# Designing a minibinder against a Caulobacter MarR family regulator

An arginine stands on one of the target's helices, with acidic, polar and greasy side chains of the binder gathered around it. The target is a MarR family transcriptional regulator from Caulobacter, and the binder is a helical protein of 70 residues. All structures and binding effects here are computed estimates, untested by experiment.

Target sequence: MPVAPDRRLIFLLNAGHRRVQRWLEVKMAAKGGLTAAQSGVLFYLSEHDGALIGEAADALDLAPSAMTGLIDRMTKVELVERRADPKDGRAMRLHLTDKGRAAREEAKAGLQGIKAQLTEGFSDDEIDVVARWLASLQTKFPKGDAL

Starting binder: GKEEAFFDVYEEFMDGMEKVLAARGEDANTFTFKELKELAKTDPKVKAVYDYFLSLIDKYGLEEQYNAIN

Computed backbone of the complex, before any changes:
């Protein structure tokens, strides 16, 4: 039955995000896997080893207190470590451990089926449009400094 | 089915955790389920949310789904 799609885009965006987020949390918890936030830290540090905690918080769009707590918990299970900046001993920089690198690779492999499920039923051209639209939202609705 | 019911119960659990952890300056979505369970051992407000979650698991017969993440 061809029916005109619901165009309440703000509603659809919020509902879809929460459903996908909760689905992933349950499925990843059942596998003993990482959260999206933990995976984000691992992916970020694999490209920015030695980043300041504030840089990582900005990149992941996490409040400073939430990022500090996340890093503390990841350090406790030996996924990341803090090291003093050799040029400025007051600055603490984040590094992946060997365990963190292995966990990153597992997270990457575990997401492949989810990516296929996310795009199922849509052509590559349609997904390109969706991706461009979603990416544009960060420009259209900038963080609070744009006031 | 029970899987769909579990997702609804888990969503309510995480909504509760979001409120309680925000009061501590924390983001519940950065915690694993095991980390939330561990925190419940030492924080009474987190424990209250966790205990209510367990009561819903029991009420709706979702033990199999819960055991998969426990």
């Amino acid at each position: 039955m061809p029916v005109a799609p619901d165009r309440r885009l703000i509603f659809l965006l919020n509902a879809g995000h929460r459903r996908v987020q909760r689905w992933l949390e349950v499925k990843m918890a059942a596998k003993g896997g990482l959260t999206a936030a933990q995976s984000g830290v691992l992916f970020y540090l694999s490209e920015h080893d030695g980043a300041l905690i504030g840089e990582a918080a900005d990149a992941l769009d996490l409040a400073p207190s939430a990022m500090t707590g996340l890093i503390d918990r990841m350090t406790k299970v030996e996924l990341v470590e803090r090291r003093a900046d050799p040029k400025d001993g007051r600055a603490m920089r984040l590094h992946l451990t060997d365990k963190g690198r292995a966990a990153r690779e597992e997270a990457k492999a575990g997401l492949q089926g989810i990516k296929a499920q996310l795009t199922e039923g849509f052509s590559d051209d349609e997904i390109d449009v969706v991706a461009r639209w979603l990416a544009s939202l960060q420009t259209k609705f900038p963080k609070g400094d744009a006031l | 089915g029970k899987e769909e019911a579990f997702f609804d119960v888990y969503e309510e659990f995480m909504d509760g955790m979001e409120k309680v952890l925000a009061a501590r300056g924390e983001d519940a979505n950065t915690f694993t389920f095991k980390e939330l369970k561990e925190l419940a051992k030492t924080d009474p407000k987190v424990k209250a949310v966790y205990d209510y979650f367990l009561s819903l698991i029991d009420k709706y017969g979702l033990e199999e789904q819960y055991n998969a993440i426990n």

That arginine is target R22, which faces the binder's first helix. The binder loop that follows reaches target R73, and the fourth helix rests on target A29 and A30. Each variant is made from, and compared with, the template: the best design so far.

## G16F

Binder G16, in the first helix, has no lasting contact with the target. True or false: G16F would cost the binder some predicted binding.

Result: False; it gains, and becomes the template. F16 makes no lasting contact either, but binder Y10 gains a hydrogen bond to target E25, while binder E11 loses its salt bridge to target R18. Replacing a flexible glycine may steady the helix.

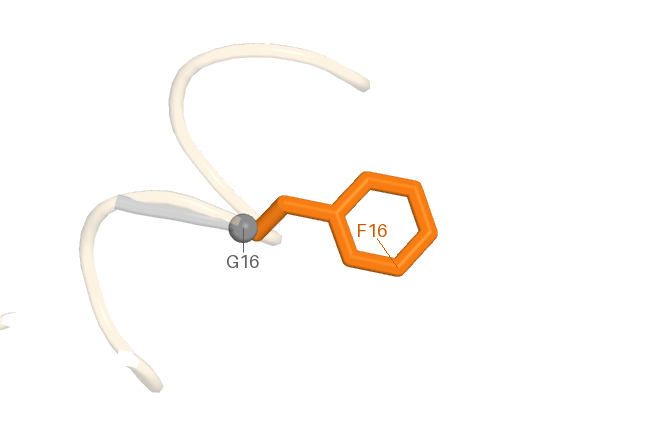
G16F, with no target residue near enough to draw; close-ups show old side chains in gray, new ones in orange and target residues in blue. The close-ups each come from a single predicted structure, whose polar contacts are dashed; a bond that most other predictions lack is treated as absent in the text.

## E26Q+N29Y

In the binder's loop, E26 forms a salt bridge with target R73, and N29 hydrogen-bonds to target R22. Is E26Q+N29Y a weaker or stronger partner in the model?

Result: Much weaker, it appears. Q26 bonds to the backbone of target S65, and Y29 lies against target E25, which binder Y10 no longer touches. Giving up either arginine contact could be responsible.

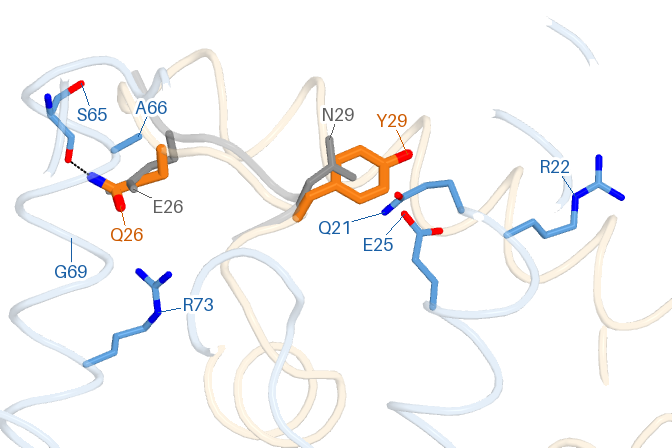
E26Q+N29Y among target Q21, R22, E25, S65 and R73.

## E26W+I69Y

Binder E26 pairs with target R73, while I69, in the fourth helix, rests on target A29 and A30. Would E26W+I69Y change predicted binding?

Result: Yes, it is far weaker. The model finds no reliable placement for the binder. The lost charge or either bulky ring might be the cause.

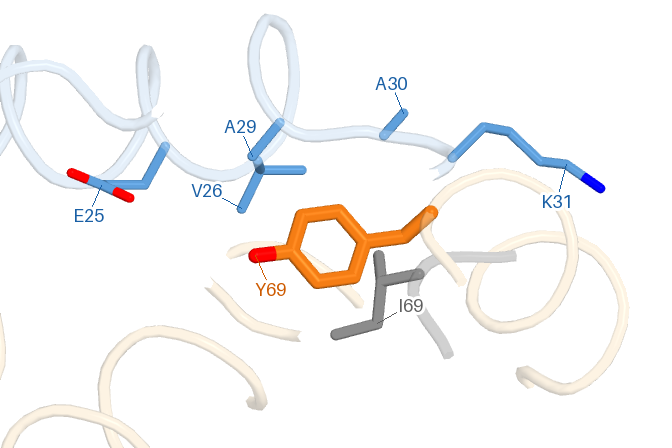
I69Y near target V26, A29 and A30.

## E18Q

Binder E18, in the first helix, forms salt bridges with target R18 and R22. True or false: E18Q is expected to cost binding.

Result: True, binding is lost. Q18 holds no steady contact and the Y10 hydrogen bond disappears, although binder E11 regains target R18. Glutamine is about the size of glutamate, so the negative charge probably matters.

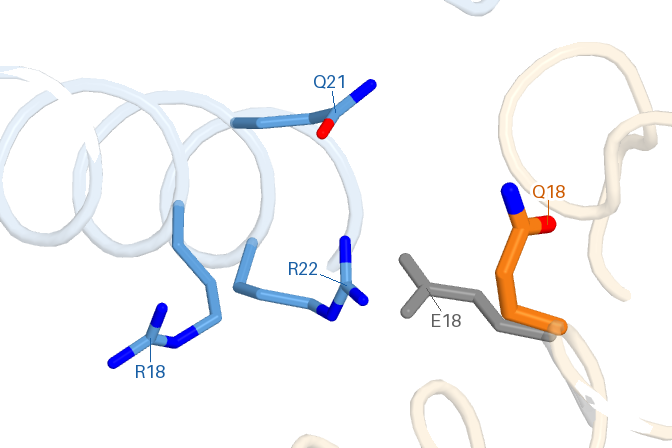
E18Q beside target R18, Q21 and R22.

## Y10Q+T30V

Binder Y10 lies against target E25 and V26 and hydrogen-bonds to E25. Loop residue T30 nestles against target A37, L62 and L70 and hydrogen-bonds to R73. Does Y10Q+T30V make a weaker or stronger predicted partner?

Result: Far weaker, with no convincing bound arrangement. Glutamine removes an aromatic surface and valine a hydroxyl, and their effects cannot be separated.

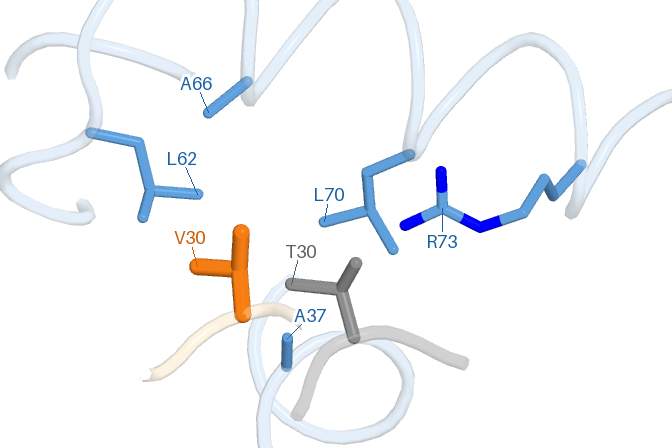
T30V amid target A37, L62, L70 and R73.

## F6L+D15S

In the first helix, binder F6 grazes target V26, and D15 forms salt bridges with target R18 and R22. Would F6L+D15S bind any differently in the model?

Result: Yes, more weakly. Neither new residue keeps a steady contact, and the Y10 hydrogen bond goes, though binder N29 gains one to target Q21. The missing acid is a plausible cause, but F6L may contribute.

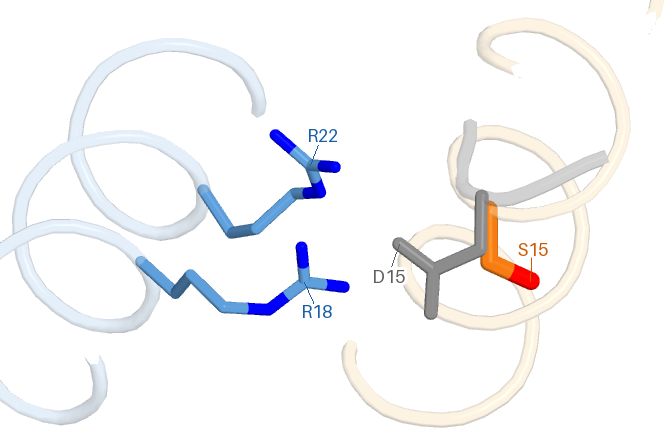
D15S beside target R18 and R22.

## N29L

Binder N29 hydrogen-bonds from the loop to target R22. True or false: N29L would reduce predicted binding.

Result: True. L29 leans on target Q21, and the Y10 hydrogen bond is lost. Leucine has a similar shape to asparagine but no polar group, which suggests that this spot favors an amide.

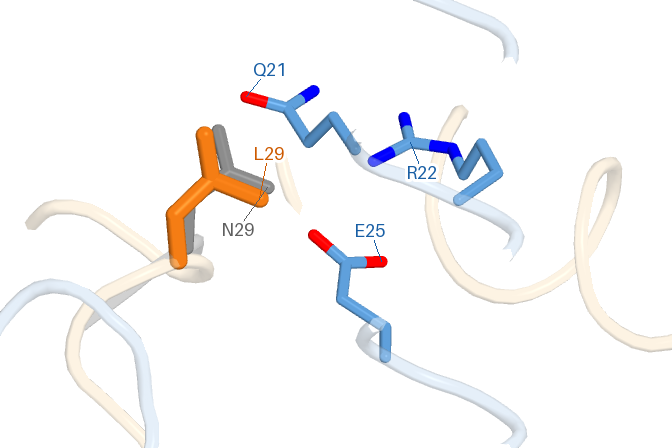
N29L near target Q21, R22 and E25.

## F7L

Binder F7, early in the first helix, lies against target R19, R22 and W23. Is the F7L variant predicted to be a weaker or stronger partner?

Result: Stronger, it appears, and it becomes the template. L7 keeps target R22 and W23 but leaves R19. Binder F6 now settles on target V26, and binder N29 bonds to target Q21. The smaller side chain may let the helix seat better.

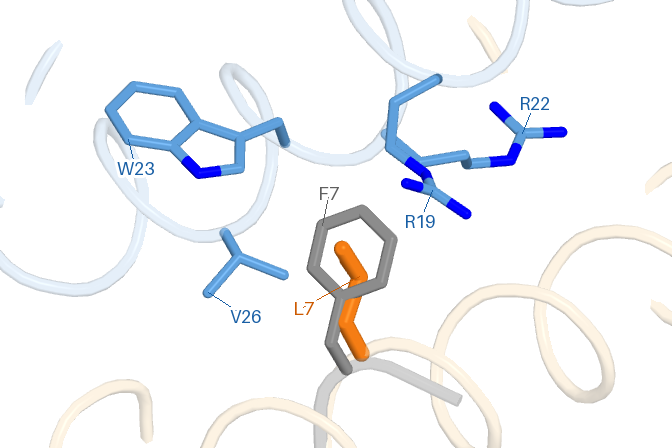
F7L against target R19, R22, W23 and V26.

## E11Q+D15K

Along the first helix, binder E11 now pairs with target R19 and leans on R22, while binder D15 pairs with target R18. Would E11Q+D15K leave modeled binding any different?

Result: Yes, much weaker. Q11 still touches target R22, but K15 finds no steady partner. Binder Y10 and M14 come off R22, and the Y10 hydrogen bond is lost. Removing acids and adding a positive charge probably suits this arginine-rich surface poorly.

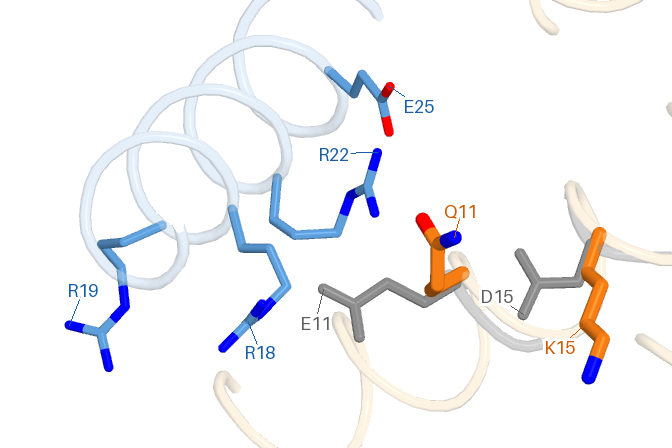
E11Q+D15K facing target R18, R19, R22 and E25.

## L7T+Y10K

Binder L7 touches target R22 and W23, and Y10 covers target R22, E25 and V26, hydrogen-bonding to E25. True or false: L7T+Y10K would sacrifice computed binding.

Result: True, a great deal of it. The binder shifts, with T7 on target R18 and K10 in a salt bridge with target E25. New charge pairs apparently cannot replace the packing of leucine and tyrosine.

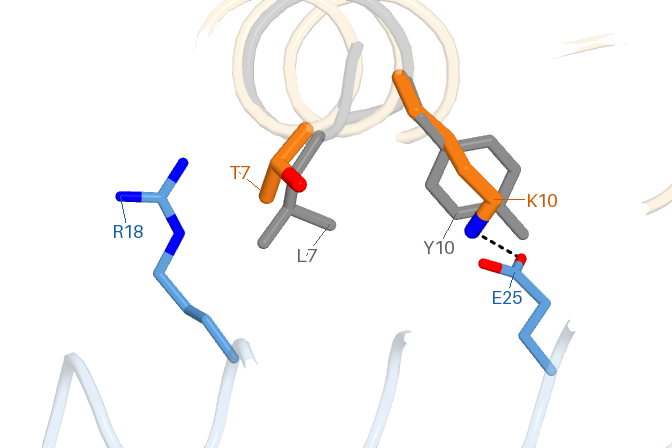
L7T+Y10K with target R18 and E25, the old binder laid onto the new pose.

## V49I

Binder V49, in the third helix, makes no steady target contact. Is V49I a weaker or stronger partner in the prediction?

Result: Weaker. I49 also stays clear of the target, so the contacts do not explain the loss.

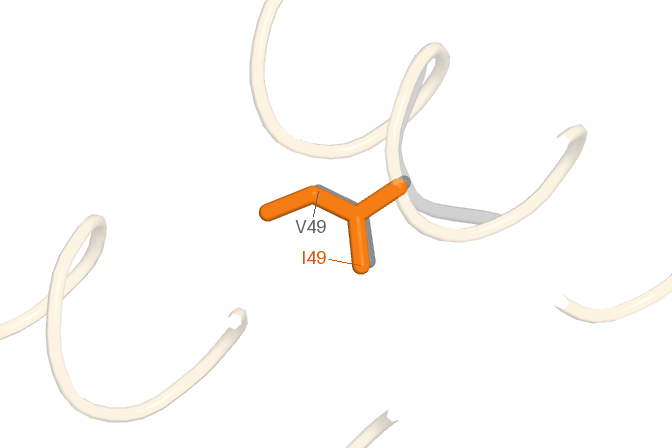
V49I, with no target residue close enough to show.

## M14W

Binder M14, in the first helix, rests against target R22. Would M14W alter predicted binding?

Result: Yes, it falls sharply, and the binder has no dependable placement. A broad, rigid tryptophan probably cannot fit where flexible methionine lies along the arginine.

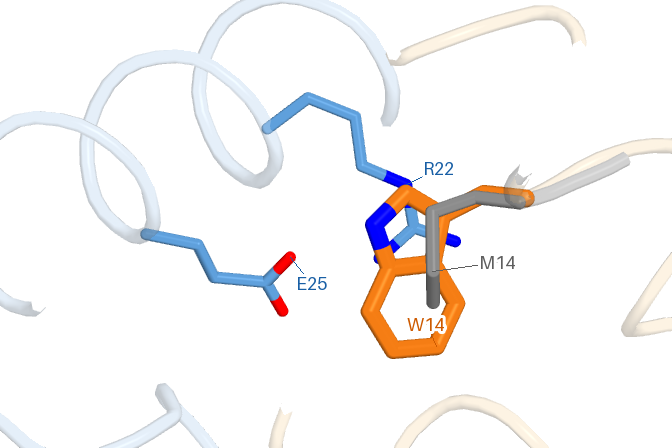
M14W near target R22 and E25.

## E11S+A68K

Binder E11 pairs with target R19 and leans on R22, while A68, in the fourth helix, brushes target A29 and A30. True or false: E11S+A68K would cost predicted binding.

Result: False; it gains binding and becomes the template. S11 keeps the contact with target R22 without the salt bridge, and K68 only skims the same alanines. The contacts do not explain the gain or assign it to either edit, but an acid at binder position 11 seems dispensable.

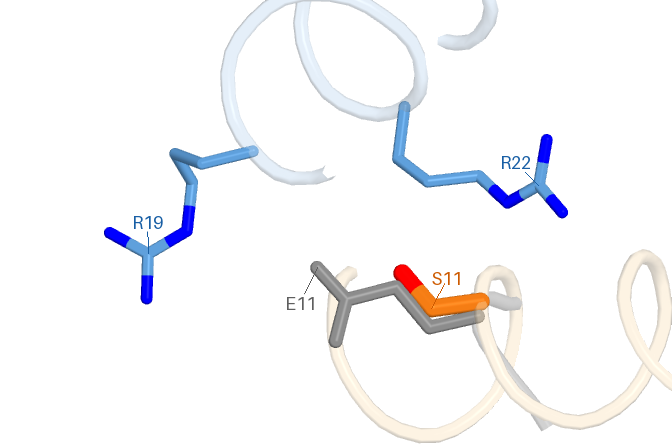
E11S beside target R19 and R22.

## E18D

Binder E18 forms salt bridges with target R18 and R22. Is E18D expected to make a weaker or stronger partner?

Result: Weaker, it appears. D18 holds target R22 but loses R18. Taken with E18Q, this suggests that the position needs glutamate's reach as well as its charge.

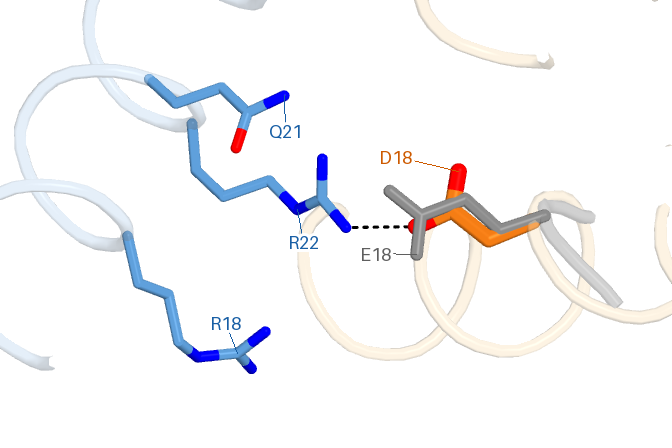
E18D near target R18, Q21 and R22.

## D27S+I69F

Binder D27, in the loop, lightly touches target L62 and A66, and I69 sits on target A29 and A30. Would D27S+I69F bind any differently in the model?

Result: Yes, far more weakly. S27 just brushes target A66, while F69 adds target V26 and a backbone hydrogen bond with target K31. However, binder L7 and Y10 leave target R22, and the Y10 hydrogen bond breaks. The ring may nudge the first helix aside, though D27S could also be responsible.

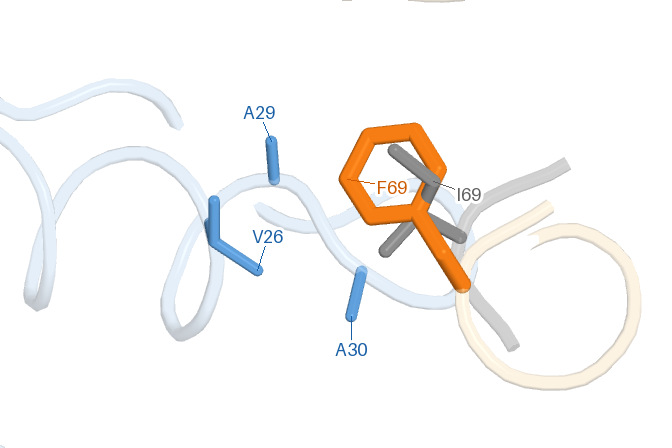
I69F against target V26, A29 and A30.

## T32Y

Binder T32, in the loop, rests on target T35. True or false: T32Y would lower computed binding.

Result: True, and by a large margin. Y32 still lies on target T35, so the contacts offer no clear explanation. The ring may be too bulky for this loop.

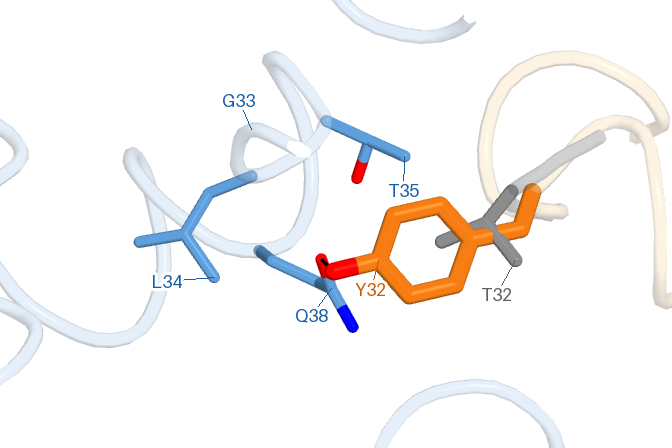
T32Y near target G33, L34, T35 and Q38.

## L7F+D58E

Binder L7 contacts target R22 and W23, while D58, in the third helix, has no lasting target contact. Is L7F+D58E a weaker or stronger predicted partner?

Result: Much weaker. E58 stays out of contact, and F7 reaches target R19 again. Binder F6 leaves target V26, and binder Y10 loses target R22 and its bond to E25. This agrees with the earlier preference for leucine, although D58E may add to the loss.

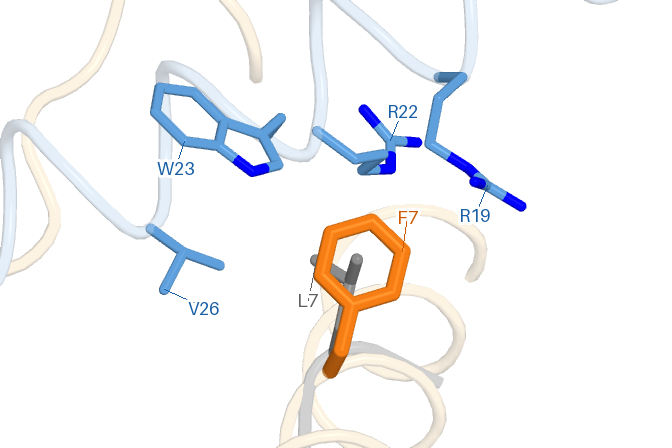
L7F against target R19, R22, W23 and V26.

## F31I

Binder F31, in the loop, lies against target R73. Would F31I make any difference to predicted binding?

Result: Yes, it weakens greatly. I31 only grazes target T35 and R73, and binder N29 loses its bond to target R22. An aromatic face can pair favorably with arginine's flat, charged tip, which isoleucine probably cannot imitate.

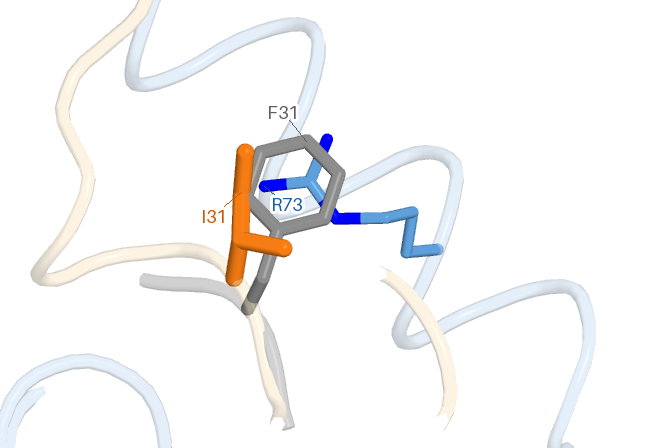
F31I beside target R73.

## What this target wants from a binder

The best design carries F7L+E11S+G16F+A68K and is predicted to bind far better than the starting binder, with a confidently modeled interface.

Final binder: GKEEAFLDVYSEFMDFMEKVLAARGEDANTFTFKELKELAKTDPKVKAVYDYFLSLIDKYGLEEQYNKIN

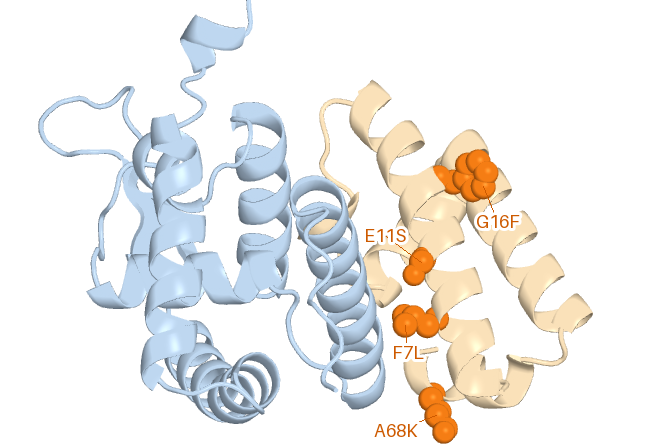
The final complex, with the target in pale blue, the binder in pale orange and side chains that differ from the start as orange spheres.

Around target R18 and R22, the predictions favor a long acid at binder position 18, flexible methionine at 14 and asparagine at 29. They probably also favor aspartate at 15, while serine is accommodated at 11. Toward target W23, E25 and V26, they favor leucine at binder position 7, with F6 and Y10 packed alongside. The hydrogen bond from Y10 to target E25 vanishes in many weaker variants. Away from the interface, phenylalanine is preferred to glycine at binder position 16, and valine to isoleucine at 49.

At target R73, the predictions favor the aromatic ring of binder F31, with compact T32 next to it. Binder E26, T30 and E35 also hold that arginine, and I69 covers target A29 and A30, but none of these is tested alone.

The predictions argue against neutralizing or shortening binder E18, placing large rings at 14 or 32, and removing the ring at 31. Less certainly, they discourage lysine at binder position 15 and aromatics at 69. An added contact seems a poor trade when it unsettles the packing around target R22.